# Side-chain replacements in a minibinder against a Pseudomonas antitoxin

The target was an antitoxin Xre/MbcA/ParS toxin-binding domain-containing protein from an unclassified Pseudomonas.

Target sequence: MHALNANVGTSSAYRVLLQTFLQIPAQAADLAIHHKVKARFPAELLKEFIDAGSFSREACEIIISLRALDARVSRRQLLSVSDGDRLFRVARVIALAEVAFGGRDKARRWLNAPKQRFRGNSLFGMLTTIVGAFLIEDTLSQLTEGYVL

Starting binder sequence: MTKKEKKKAKKVRKLGLKVMEEEIKERGYTKEATEVAKEIFAIRLEGFIKGNIKRKLKQSMEEIKFNLEIGFDITAEDVRDVMKARRKARGGPP

Predicted starting complex, target first:
């Protein structure tokens, strides 16, 4: 098996976290994940993800407005494919951060910390584009390599 | 390490120390807390350099700067934990 230069996404711990967050089987190949996203996630899944405290309510705006989320949850609706794709992007970064920092609390502190490069904002602004997410994932991959004996 | 790897590692280390000083400047730490924060960063920087040094050879210094600025955030809790451990190891009062 050969990931596309991805140092991320091959960790067993990462896949277990992603399964917990999004109900994607830990063994799922990328094609199966693509089909899962195309089949659209329930909006309730995102609400549960936020309620679990993995990221802030403000970060949810990257995925879908809080007003739109509340409306879809109350009506038991699915997210759009594009909102679900953004959910996957955010969940992937959170899972990689939990692996890199060895715990949810440390990862949450890192994810939410103001960064001087972002003029005091957190890194969540980088997640508005797929390229920005890739840059964050690459950083986490390099942190993971630096922590390994 | 090869001569090329050693030369790049020196550049990355110098850049990392500059990034660290800029990051710490904004935090308002005491002199003791600043010294602890610098020590934590130095340990993490060495791990970053050693991790996949060949990747670092291929990256631009700007890409490496981004990774350092984003990835090596030292929290106030990290600093407090080390300071508490050091006071305990010395046997002095809190």
């Amino acid at each position: 098996m050969h990931a596309l230069n991805a140092n991320v996404g091959t960790s067993s711990a990462y896949r277990v976290l992603l399964q917990t967050f999004l109900q994607i089987p830990a063994q799922a190949a990328d094609l199966a994940i693509h089909h899962k996203v195309k089949a659209r996630f329930p909006a309730e899944l995102l609400k549960e993800f936020i309620d679990a405290g993995s990221f802030s309510r403000e970060a949810c705006e990257i995925i879908i407005s809080l007003r739109a989320l509340d409306a879809r949850v109350s009506r038991r609706q699915l997210l759009s494919v594009s909102d679900g794709d953004r959910l996957f992007r955010v969940a992937r970064v959170i899972a990689l951060a939990e692996v890199a920092f060895g715990g949810r609390d440390k990862a949450r502190r890192w994810l939410n910390a103001p960064k001087q490069r972002f003029r005091g904002n957190s890194l969540f602004g980088m997640l508005t584009t797929i390229v920005g997410a890739f840059l964050i994932e690459d950083t986490l991959s390099q942190l993971t390599e630096g922590y390994v004996l | 390490m090869t001569k090329k790897e050693k030369k790049k590692a020196k550049k990355v280390r110098k850049l990392g120390l500059k990034v660290m000083e800029e990051e710490i400047k904004e935090r308002g730490y005491t002199k003791e807390a600043t010294e602890v924060a610098k020590e934590i960063f130095a340990i993490r920087l060495e791990g970053f350099i050693k991790g996949n040094i060949k990747r670092k050879l291929k990256q631009s210094m700007e890409e490496i700067k981004f990774n350092l600025e984003i990835g090596f955030d030292i929290t106030a809790e990290d600093v407090r934990d080390v300071m508490k451990a050091r006071r305990k190891a010395r046997g002095g009062p809190p």

All structures and binding outcomes here were computed, and none was measured in an experiment.

## I to A at position 70

Replacing I with A at binder position 70 was predicted to impair binding severely, so the starting sequence remained the working design. In helix 3, I70 had rested against target W110, F118 and T139, with a backbone hydrogen bond to W110. The variant had no reliable placement, probably because a methyl group could not fill this largely hydrophobic site.

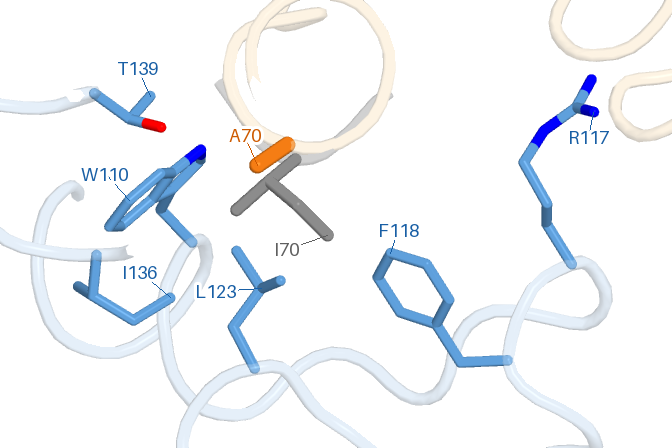
I (gray) to A (orange) at position 70, with target residues including W110, F118 and T139 in blue. Only one of the repeated predictions is pictured each time, with dashes for its possible hydrogen bonds; the text goes by what most predictions agree on, which may be fewer bonds.

## E to S at position 62

With E to S at position 62, predicted binding was weaker, and the replacement was dropped. E62 had formed a salt bridge from helix 3 to target R117. Short, neutral serine cannot supply that charge pair, which may explain why the binding mode became uncertain.

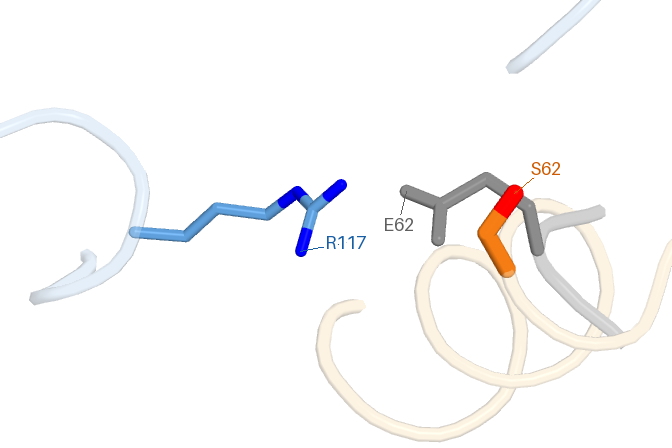
E to S at position 62, beside target R117.

## E to R at position 23

E to R at position 23 left predicted binding about the same and was not kept. Both side chains only grazed target Q116 from helix 1, so reversing the charge apparently disturbed little.

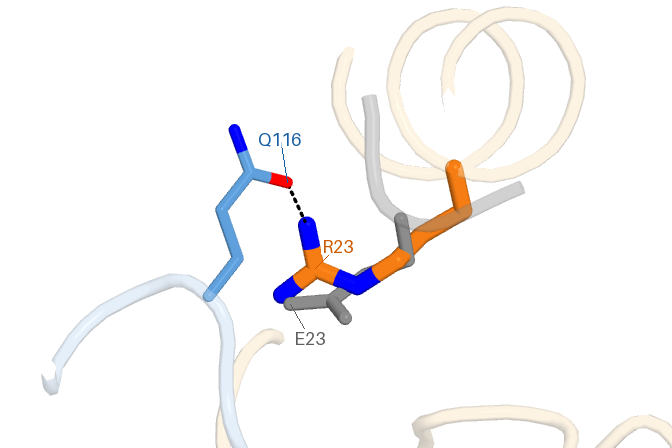
E to R at position 23, beside target Q116.

## R to D at position 44

The variant with R to D at position 44 was expected to be a weaker binder and was set aside. R44, in helix 2, had only brushed target Y147, too slight a contact to explain why the variant could not be placed confidently.

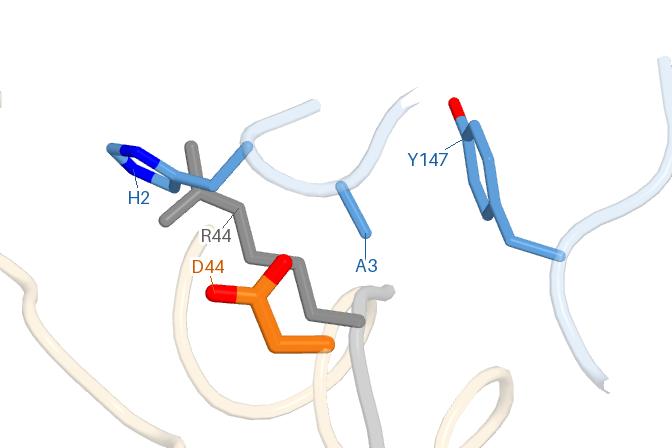
R to D at position 44, with target H2, A3 and Y147.

## E to Y at position 69

Predicted binding held roughly steady after E to Y at position 69, which was not adopted. This helix 3 residue exchanged its salt bridge with target R117 for packing against it. Among other adjustments, binder E23 gained a bridge to R117, possibly compensating.

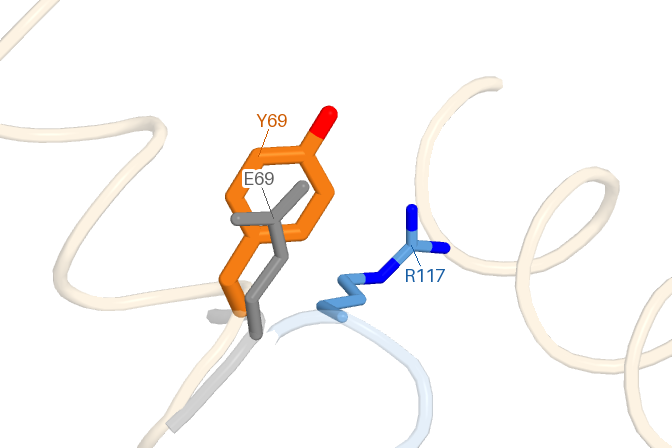
E to Y at position 69, beside target R117.

## F to N at position 66

F to N at position 66 made predicted binding far weaker and was discarded. The ring had extended from helix 3 onto target R117, M126, L135 and I136. No convincing complex emerged with asparagine, whose small polar amide presumably suited this mostly nonpolar patch poorly.

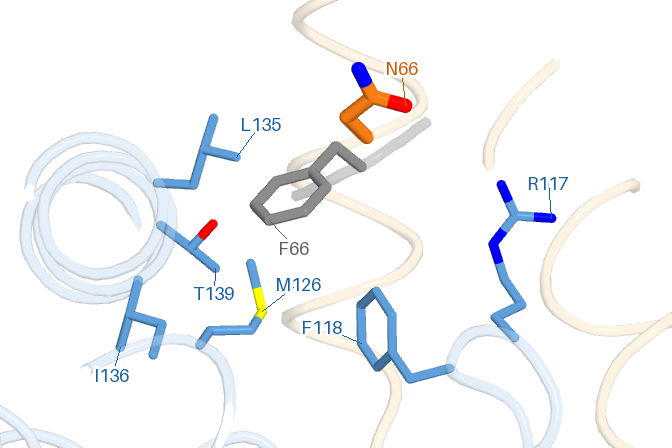
F to N at position 66, with target R117, M126, L135 and I136.

## I to Y at position 70

A much weaker binder was expected from I to Y at position 70, so isoleucine stayed. Its packing against target W110, F118 and T139 gave way to an uncertain placement. Since both shrinking and enlarging the residue hurt, the site appeared to select for shape.

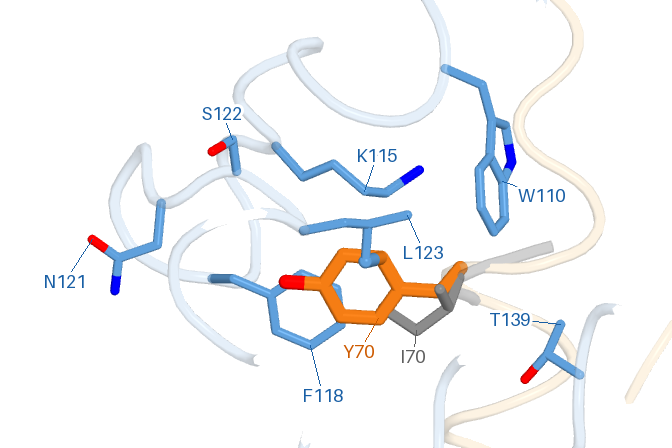
I to Y at position 70, with target W110, F118 and T139.

## Q to V at position 59

Q to V at position 59 was predicted to impair binding and was dropped. Q59, in a binder loop, had hydrogen-bonded to target Q142, and the variant lacked a dependable binding mode. Valine may have removed that bond without offering anything in return.

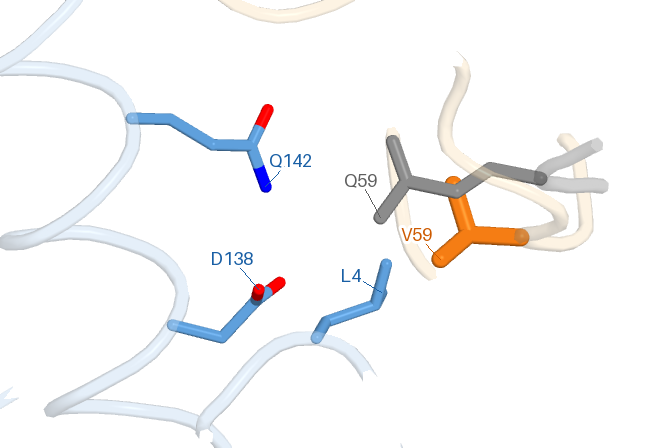
Q to V at position 59, with target L4, D138 and Q142.

## G to S at position 47

Predicted binding weakened with G to S at position 47, leaving the working design unchanged. G47, in helix 2, had just skimmed target G146, while the variant had no trustworthy placement. A hydroxyl might be unwelcome there, but the contacts did not establish a cause.

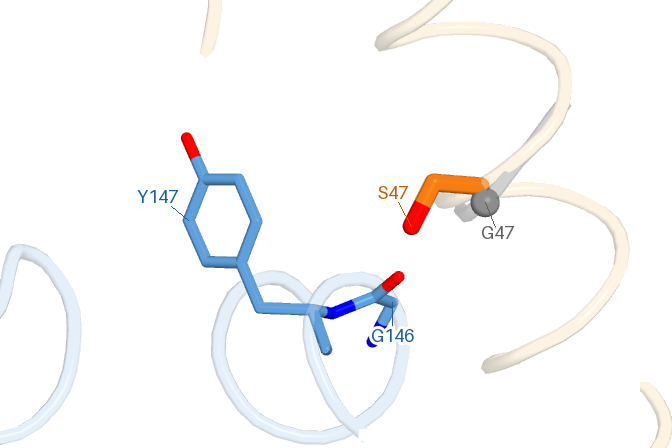
G to S at position 47, overlaid on the earlier pose, with target G146 and Y147.

## Q to L at position 59

Q to L at position 59 was predicted to improve binding greatly, and this variant became the working design. Leucine lost the hydrogen bond to target Q142 and made no lasting contact itself, but the binder shifted. Binder L57, I70 and D73 gained packing against target Q142, L143 and F101, respectively, while losses included binder R55's salt bridge to target D138.

The benefit therefore seemed indirect. Valine also lacked the hydrogen bond, but leucine branches farther from the backbone and may have allowed a more favorable loop shape.

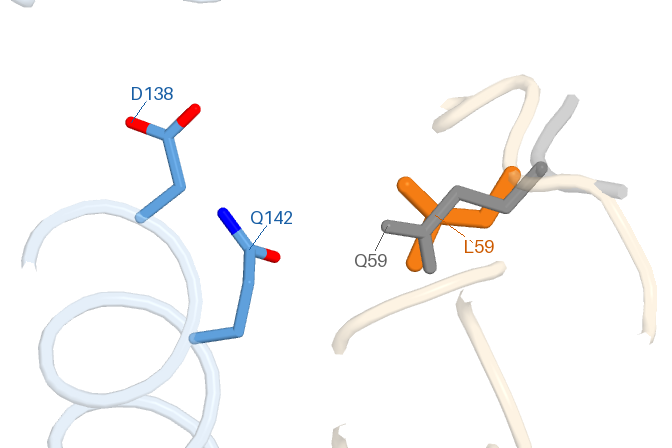
Q to L at position 59, with target D138 and Q142.

## I to D at position 70

After I to D at position 70, predicted binding was far weaker, and the variant was rejected. In the shifted interface, I70 had lain against target W110, T139 and L143. Aspartate gave no well-defined complex, plausibly because burying a charge among these residues is costly.

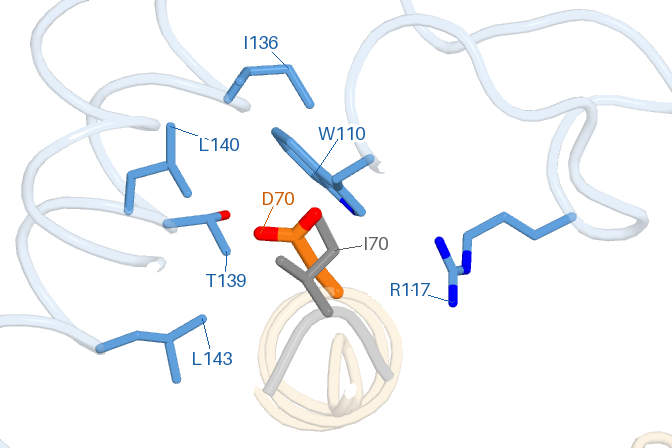
I to D at position 70, overlaid on the earlier pose, with target W110, T139 and L143.

## G to L at position 71

G to L at position 71 was expected to give a stronger binder and joined L59 in the working design. Glycine had lightly touched target L143 and Y147. Leucine grazed only L143, and binder R44 lost its packing on target Y147, so the contacts did not explain the gain. Leucine favors helices more than glycine does and may have steadied helix 3.

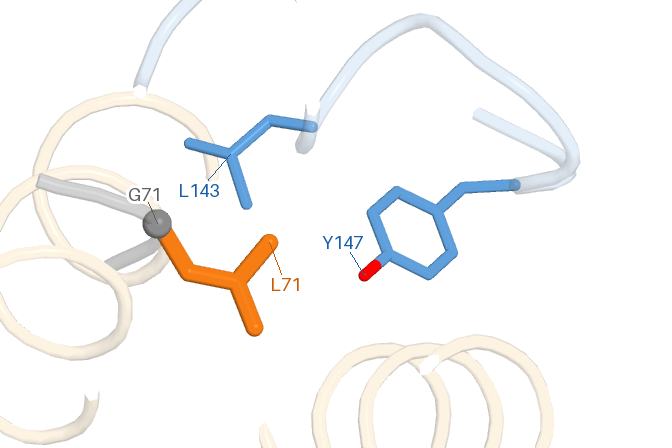
G to L at position 71, with target L143 and Y147.

## E to D at position 77

Shortening E to D at position 77 weakened predicted binding, so glutamate was retained. Both acids, on helix 3, packed against target F101 and K106 and paired with target R109. However, binder E69 lost its salt bridge to target R117, suggesting that the shorter reach strained contacts elsewhere along the helix.

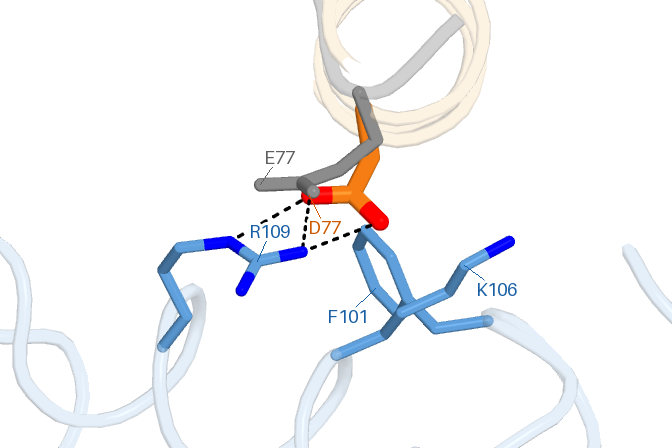
E to D at position 77, with target F101, K106 and R109.

## R to K at position 55, E to K at positions 69 and 77

Together, R to K at position 55 and E to K at positions 69 and 77 were predicted to impair binding severely, and none was kept. Binder R55, E69 and E77 had formed salt bridges with target E145, R117 and R109, respectively, and R55 had also hydrogen-bonded to the backbone of target Q142. The variant could not be positioned reliably. Repulsion between lysines and target arginines was a plausible cause, although no replacement was isolated.

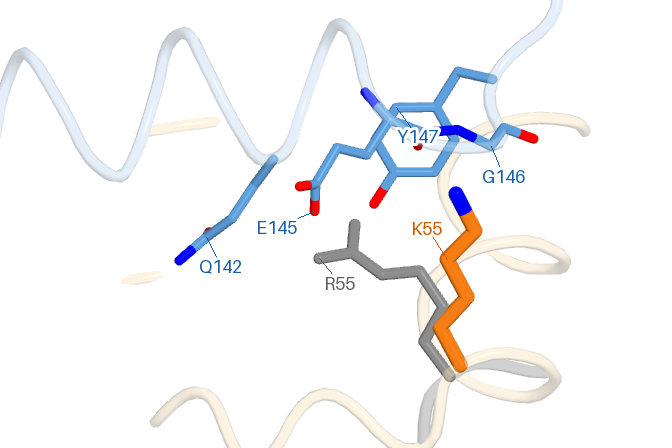
R to K at position 55, overlaid on the earlier pose, with target Q142 and E145.

## I to D at position 70, alongside L71

Repeated with L71 present, I to D at position 70 gave weaker predicted binding and was again dropped. This time the binder settled into a shifted position. D70 kept isoleucine's contacts with target W110, T139 and L143, adding a hydrogen bond to W110 and a salt bridge to target R117, while binder E23 lost its own bridge to R117. The new polar bonds probably did not repay the cost of stripping water from a carboxylate.

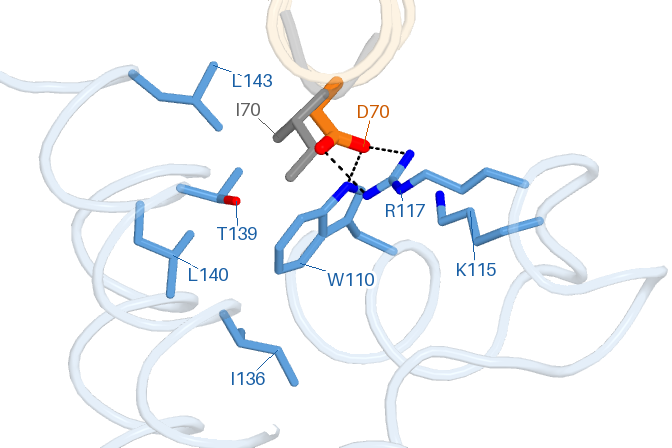
I to D at position 70, with target W110, R117, T139 and L143.

## R to N at position 80

R to N at position 80 made little difference to predicted binding and was not carried forward. R80, in helix 3, had leaned against target R109 despite their like charges, whereas asparagine made no persistent contact. Lost packing and relieved repulsion may have cancelled out.

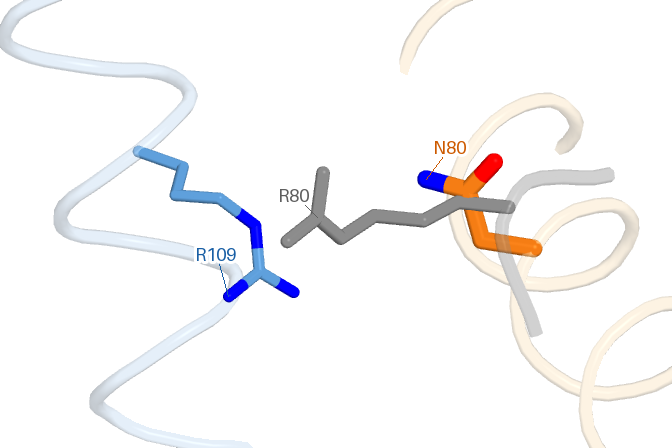
R to N at position 80, beside target R109.

## F to L at position 48, F to E at position 66, D to E at position 73

The variant combining F to L at position 48, F to E at position 66 and D to E at position 73 was expected to be a far weaker binder and was discarded. Binder F48 had contacted target L143 and Y147, and binder F66 had covered target F118, M126, L135, I136 and T139. Binder D73 had met target F101, hydrogen-bonded to target W110 and paired with target R117.

No credible complex remained. A charge at position 66 was a likely contributor, given the earlier asparagine result, but the effects could not be separated.

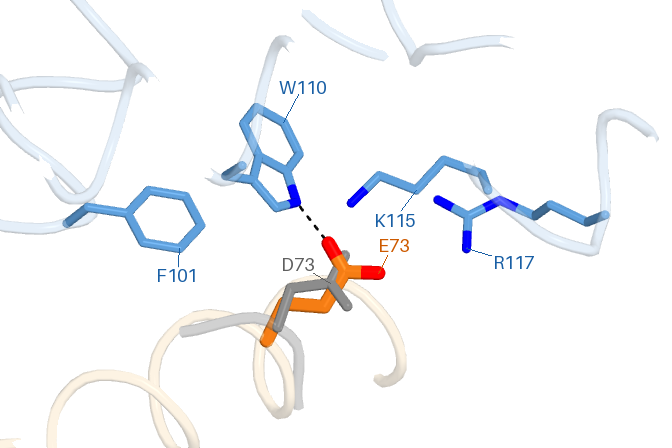
D to E at position 73, with target F101, W110, K115 and R117.

## E to L at position 23, I to K at position 43, G to A at position 47

Predicted binding was stronger with E to L at position 23, I to K at position 43 and G to A at position 47, and all three entered the working design. Position 23 exchanged a salt bridge with target R117 for a glancing contact, and position 43 had no stable target contact before or after. A47 brushed target G146 as well as Y147, which glycine had already skimmed.

These contacts did not account for the gain. Alanine may have stabilized helix 2, but no single replacement could be credited.

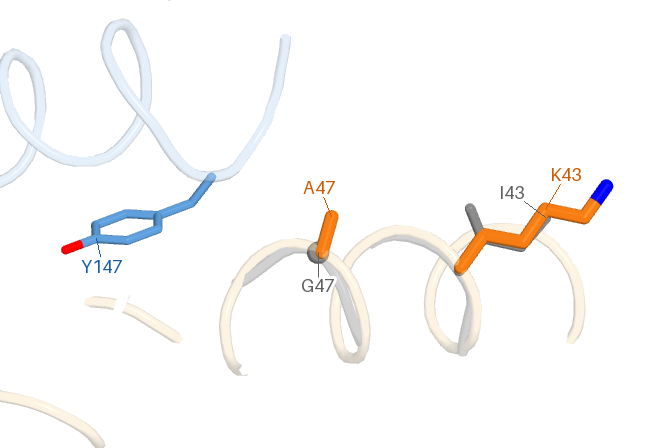
G to A at position 47 and I to K at position 43, with target Y147.

## The design with L23, K43, A47, L59 and L71

This working design was the best overall, with a confidently modelled interface and far stronger predicted binding than the start.

Final sequence: MTKKEKKKAKKVRKLGLKVMEELIKERGYTKEATEVAKEIFAKRLEAFIKGNIKRKLKLSMEEIKFNLEILFDITAEDVRDVMKARRKARGGPP

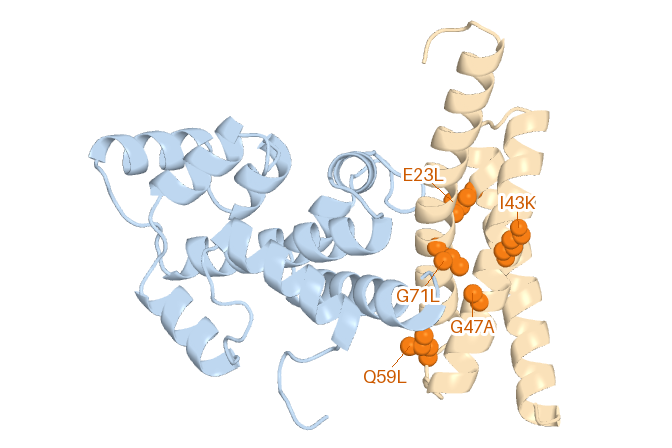
The final complex, with the target pale blue, the binder pale orange and changed side chains as orange spheres.

## What the predictions favored

The predictions favored a hydrophobic center on binder helix 3, with F66 against target F118, L135 and I136, and I70 against target W110, T139 and L143. Acidic binder residues flanked it: E69 and D73 paired with target R117, E77 with target R109, and D81 with target K106. Position 77 preferred glutamate's length, whereas position 69 tolerated tyrosine in the starting design. From helix 2, F48 packed against target L143 and R55 paired with target E145.

Predicted gains came from the margins, through leucines at binder positions 59 and 71 and the combination of L23, K43 and A47. The predictions argued against polar residues at position 66, against small, bulky aromatic or acidic ones at 70, and against D44, S47, V59 and S62 in the binder. Lysines facing the target's arginines also looked unfavorable, though they were tried only in combination.